Side-chain changes in a nanobody against a Bacteroides DUF4469 domain-containing protein

The starting design was a 118-residue nanobody modelled against the strands and adjoining loops of a DUF4469 domain-containing protein from Bacteroides. Every verdict on binding came from a predicted interface, so structures and outcomes alike were computed rather than measured.

Target: MIEIRKIEEVWGGVDIPEITGIYDPLSGLRDGTITSQAPIVVSGYNLNRYALENIRLCLVTHAKPEQVIDIRLVYRYSEGKVVVALPELKPGEYRPAVILKGDEKKVYVLPMRWVVRGRWRR

Starting design: EVQLVESGGGLVQPGGSLRLSCAASGFTISSYGMSWVRQAPGKGLEWIGRIDTGGSTLYNPSLKSLVTISRDNSKNTLYLQMNSLRAEDTATYYCARDESDWWELKYWGQGTTVTVSS

The predicted pose of the binder on its target:
Amino acid sequence: MIEIRKIEEVWGGVDIPEITGIYDPLSGLRDGTITSQAPIVVSGYNLNRYALENIRLCLVTHAKPEQVIDIRLVYRYSEGKVVVALPELKPGEYRPAVILKGDEKKVYVLPMRWVVRGRWRR
Amino acid sequence: EVQLVESGGGLVQPGGSLRLSCAASGFTISSYGMSWVRQAPGKGLEWIGRIDTGGSTLYNPSLKSLVTISRDNSKNTLYLQMNSLRAEDTATYYCARDESDWWELKYWGQGTTVTVSS
Repeated sequence: MIEIRKIEEVWGGVDIPEITGIYDPLSGLRDGTITSQAPIVVSGYNLNRYALENIRLCLVTHAKPEQVIDIRLVYRYSEGKVVVALPELKPGEYRPAVILKGDEKKVYVLPMRWVVRGRWRR
Repeated sequence: EVQLVESGGGLVQPGGSLRLSCAASGFTISSYGMSWVRQAPGKGLEWIGRIDTGGSTLYNPSLKSLVTISRDNSKNTLYLQMNSLRAEDTATYYCARDESDWWELKYWGQGTTVTVSS
């Protein structure tokens, strides 16, 4: 049983990661659109607050029951920018999230809504 | 003016191999990250992989065993080697330039079509 928690509940909400923008290279959109099995570029503050070896980056589905989907390919992991390759994702809504190693029943979601659409644009 | 021109597509039998080329003009290919992307008929875009300015590659995990990205800086050309081709590899294949080594794919070629059929 996973517990969905807000990211600010980690450690009393001190210096939490904050996403300020997203860019989807395949669609060219910055509105929260993401593309299955493709890269995304995430901009923000404190994005590397937790050392990458101590966390699991993931997405949580909006649809019930919530599914946790790991992001395994990280190309860049810095304070202001994170670039990852997304796994296979069905059309739908997703929230970015992190799991802290050692407390893996809790999934800390960030207040973002990302959308995989069923329609190609180019 | 920046241009990317893909070539090498065509009809190939299942199990075959094919190498696609992407000729770059108007810029030096080794100064930018470069990606391959494909689109099967009636489907969305699928990222294949990327080569960065230092020559390191990153691949879509579902394609990793089937593809290799390389470049020849002396010919200003990017390559995609594909092996063990299947009908589901039928698609238009595009190359794209990363404008900032940060995955901003601004310039795309017009694509080359690969058909895998008996």

Numbering runs sequentially along each chain and follows no antibody scheme. The binder's framework laid L45 against target L26 and W120, W47 against L26, A38, P39 and A85, and P61 against L73, while S62 hydrogen-bonded to target Q37. CDR2 met target Y75, and CDR3 engaged the target through positions 102 to 105.

(1) The first trial changed R to L at position 50 and L to R at position 58. Both CDR2 residues had rested on target Y75, with R50 also hydrogen-bonding to it. The variant ranked lower than the start and had no reliable pose. Losing the hydrogen bond may have contributed.

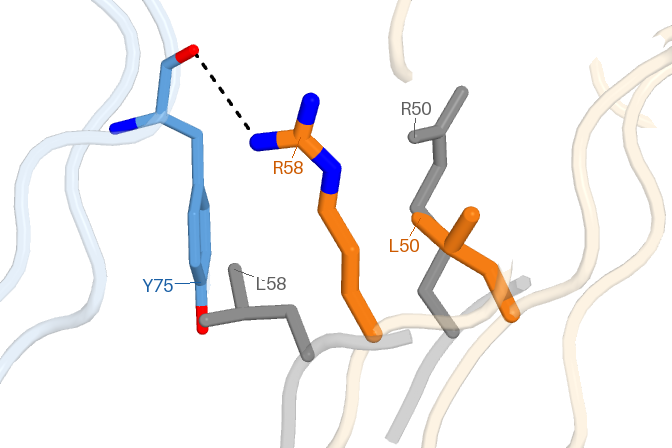
The changes at positions 50 and 58 beside target Y75, with old side chains gray, new ones orange and target residues blue. Only one of the repeated predictions is pictured each time, with dashes for its possible hydrogen bonds; only those that persist from model to model count as bonds in the text.

(2) Next came W to E at position 102 and E to I at position 104. W102 had lain against target R76 and K81, while E104 had touched Y23 and formed a salt bridge with R30. Predicted affinity was higher, and this design became the incumbent. E102 formed salt bridges with both basic residues, and I104 kept the Y23 contact. Better charge matching probably outweighed the lost R30 bridge, although the changes were not separated here.

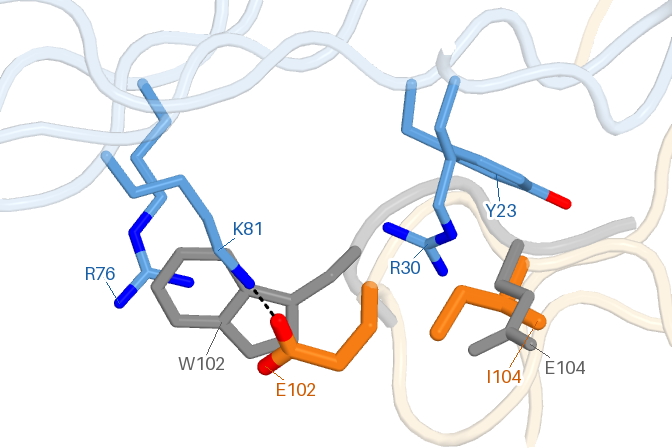
The changes at positions 102 and 104, with target Y23, R30, R76 and K81.

(3) A change of W to R at position 103 replaced a ring seated on target P39, V41, Y75 and V83. The variant underperformed heavily in silico and could not be placed with confidence. This largely nonpolar patch presumably offered little compensation for burying a charge.

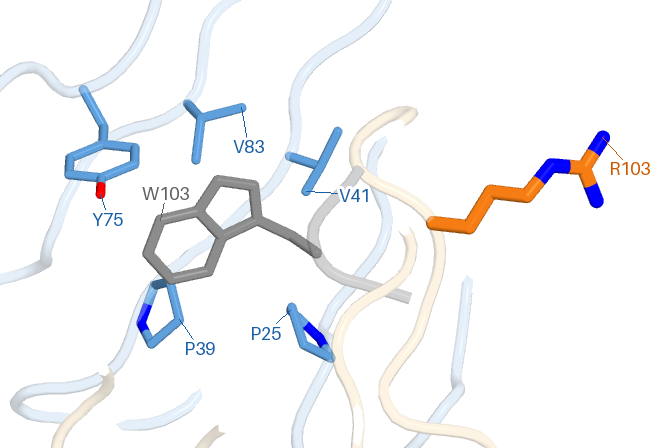
W to R at position 103, laid onto the earlier pose, with target P25, P39, V41, Y75 and V83.

(4) This trial combined L to N at position 58, on target Y75, with W to F at position 103, on the nonpolar patch. It ranked about level with the incumbent, which was retained. N58 still met Y75, and F103 touched target P25, P39, Y75 and V83, suggesting that a smaller aromatic ring could serve.

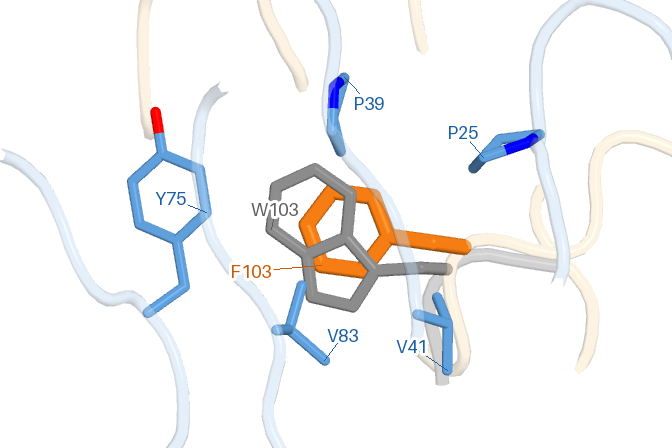
W to F at position 103, with target P25, P39, V41, Y75 and V83.

(5) The changes were W to Y at position 103, on the same patch, and I to Q at position 104, against target Y23. Predicted affinity was much lower, and no dependable pose emerged. Both added polar groups at hydrophobic contacts, and either could have been responsible.

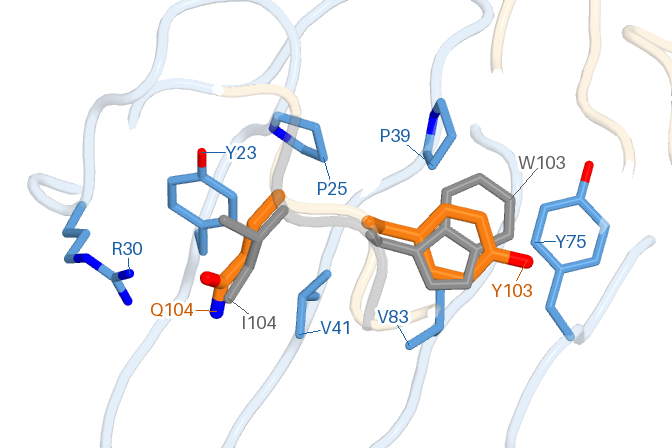
The changes at positions 103 and 104, with target Y23, P25, R30, P39, V41, Y75 and V83.

(6) Changing L to G at position 105 removed a side chain that leaned on target P25. The variant was expected to be a weaker binder. Its placement was uncertain, but glycine probably gave up nonpolar contact and may have loosened the loop.

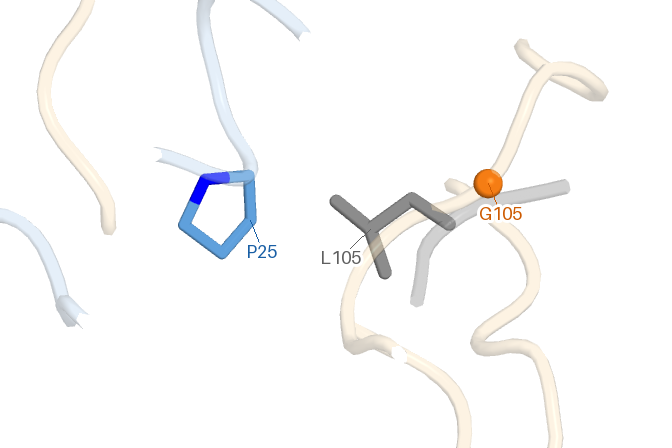
L to G at position 105, with target P25.

(7) E to I at position 102 removed the partner of target R76 and K81, while W to Y at position 103 altered the ring on the nonpolar patch. The pair ranked far lower, without a credible pose. Lost charge pairing, a poorly accommodated hydroxyl, or both could explain this.

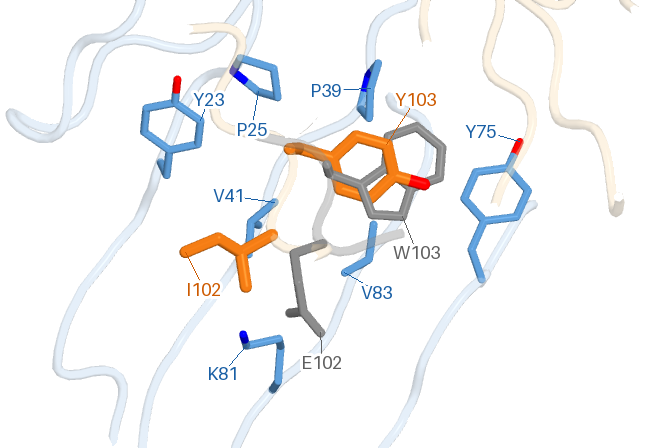
The changes at positions 102 and 103, with target Y23, P25, P39, V41, Y75, K81 and V83.

(8) D to Y at position 52, which had no persistent target contact, accompanied W to L at position 103, on the patch. In silico, the design greatly underperformed the incumbent. Its pose was unresolved. Leucine may have covered too little surface, though an effect of Y52 could not be excluded.

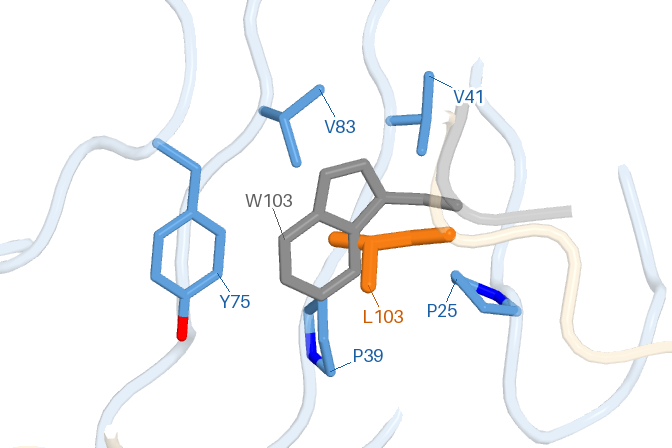
W to L at position 103, with target P25, P39, V41, Y75 and V83.

(9) L to N at position 58, on target Y75, was paired with E to W at position 102, which had bridged to R76 and K81. The variant ranked lower. N58 kept its contact, whereas W102 only grazed K81, making the lost salt bridges the likelier cause.

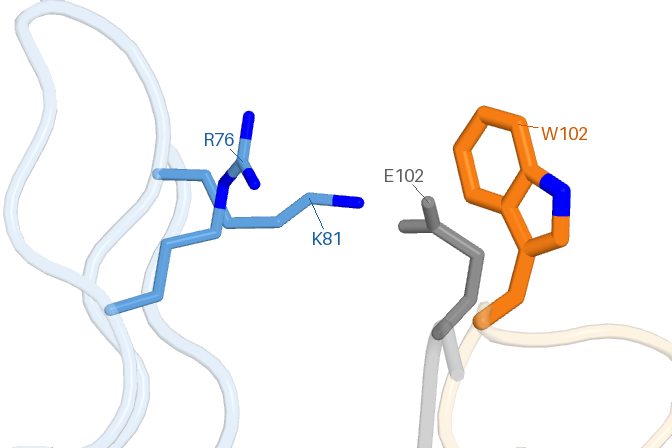
E to W at position 102, with target R76 and K81.

(10) E to D at position 102 shortened the acid facing target R76 and K81, and W to I at position 103 removed the ring from the patch. A much weaker binder was predicted, with no trustworthy pose. Since the charge survived, suspicion fell on the missing ring, but reduced reach at 102 may also have mattered.

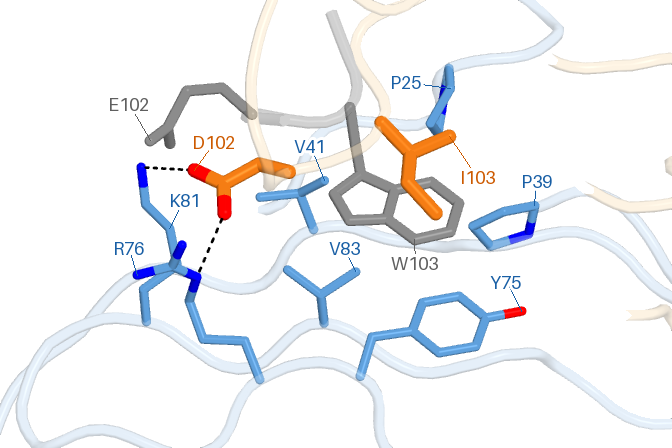
The changes at positions 102 and 103, with target P25, P39, V41, Y75, R76, K81 and V83.

(11) In CDR2, S to T at position 56, which lacked a stable target contact, joined L to V at position 58, on target Y75. This design outperformed the incumbent in silico and replaced it. V58 stayed on Y75 and T56 gained no lasting partner, so the contacts did not explain the improvement.

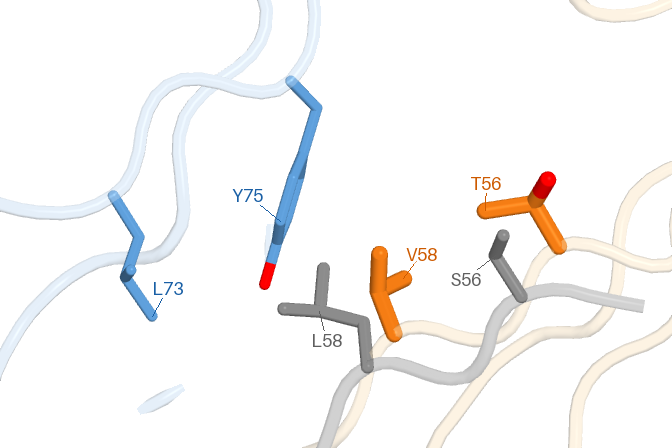
The changes at positions 56 and 58, with target L73 and Y75.

(12) E to W at position 102 was then tried alone. In this incumbent, the glutamate formed a salt bridge only with target K81. Predicted affinity was far lower. W102 lay against K81 but could not pair with its charge, which pointed to the value of the acid.

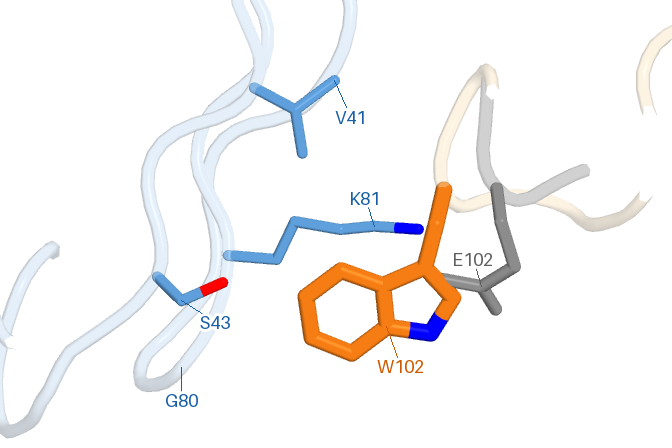
E to W at position 102, with target V41, S43, G80 and K81.

(13) Y to L at position 59, which brushed target Y75, came with L to A at position 105, which rested on P25. The design ranked far below the incumbent. L59 still brushed Y75, while A105 made only glancing contact with target Y23 and P25. Poorer packing at 105 was a plausible cause, although position 59 may have contributed.

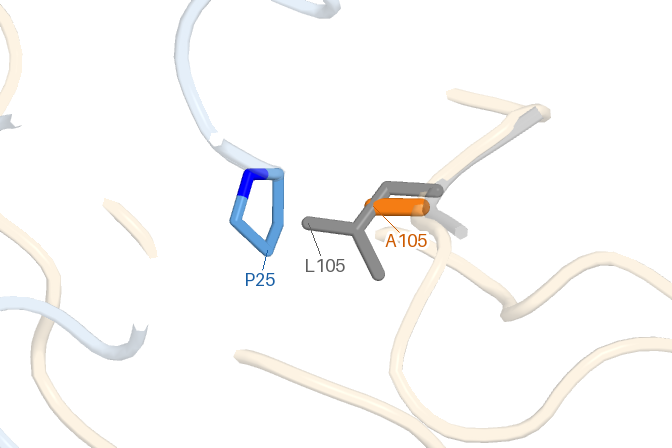
L to A at position 105, with target P25.

(14) V to H at position 58 and L to F at position 105 put rings at the contacts with target Y75 and P25, respectively. The variant underperformed in silico. Both contacts persisted, leaving the decline unexplained, though the bulkier shapes may have fitted less well.

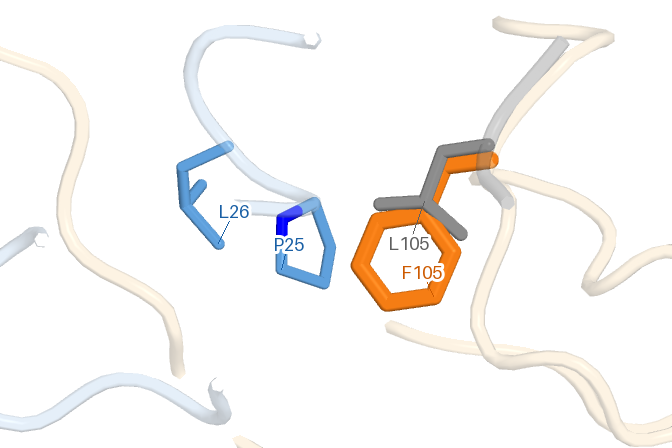
L to F at position 105, with target P25 and L26.

(15) E to D at position 99 shortened a CDR3 residue with no sustained target contact. The design ranked higher and became the incumbent. D99 also stayed clear of the target, but binder E102 switched its salt bridge from target K81 to R76, suggesting an indirect effect on loop shape.

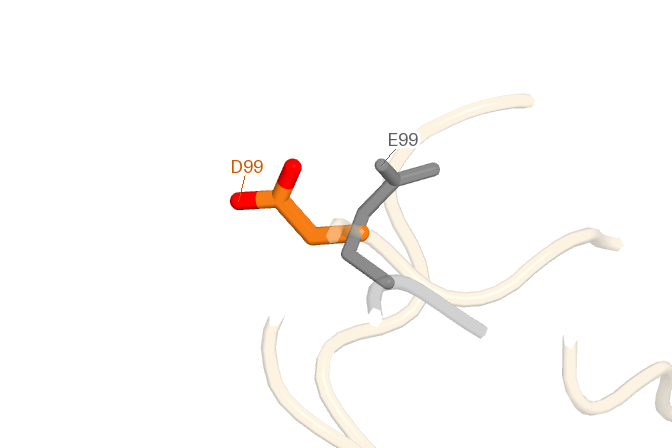
E to D at position 99, with no target residue near enough to draw.

(16) I to V at position 29, a CDR1 site without a steady target partner, was combined with L to I at position 105, on target P25. The result was expected to be a stronger binder, and both changes were kept. V29 remained outside the interface. I105 retained P25 and added a backbone hydrogen bond to target Y23, while binder E102 gained one to K81. CDR3 may have seated more closely, but neither change was tested alone.

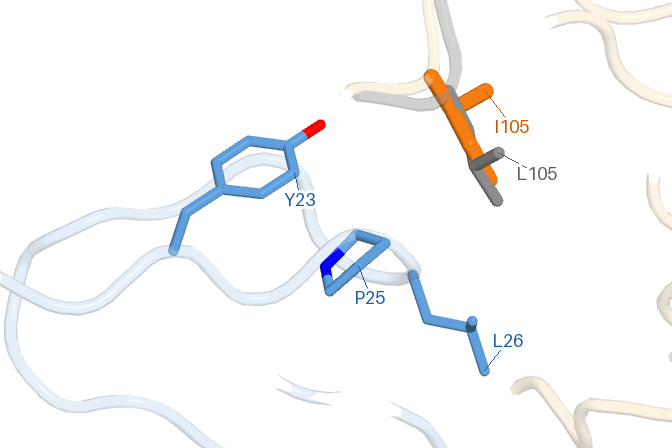
L to I at position 105, with target Y23, P25 and L26.

The design from trial 16 was the best overall, ranking far above the start with a confidently predicted interface. It carried V29, T56, V58, D99, E102, I104 and I105.

Final design: EVQLVESGGGLVQPGGSLRLSCAASGFTVSSYGMSWVRQAPGKGLEWIGRIDTGGTTVYNPSLKSLVTISRDNSKNTLYLQMNSLRAEDTATYYCARDDSDEWIIKYWGQGTTVTVSS

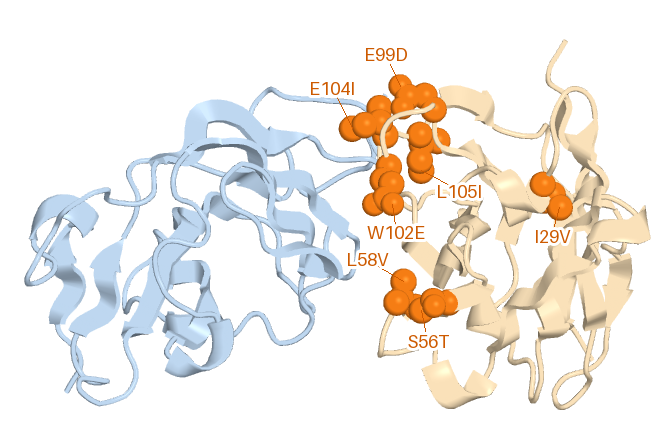
The final complex, with the target pale blue, the binder pale orange and side chains that differ from the start as orange spheres.

The predictions favored an interface centred on binder positions 102 to 105. They favored glutamate at 102, facing target R76 and K81, and tryptophan at 103, over target P39, V41, Y75 and V83, with phenylalanine apparently tolerated. Isoleucine suited 104, on target Y23, and leucine or isoleucine suited 105, on target P25. In support, binder V58 and the retained R50 belonged to the preferred CDR2, with V58 on target Y75, while the untested framework residues V37, L45 and W47 gathered around target L26. Aspartate was preferred to glutamate at 99 despite making no steady contact. Single changes argued against tryptophan at 102, arginine at 103 and glycine at 105. Paired changes cautioned, less firmly, against tyrosine or aliphatic residues at 103 and alanine or phenylalanine at 105.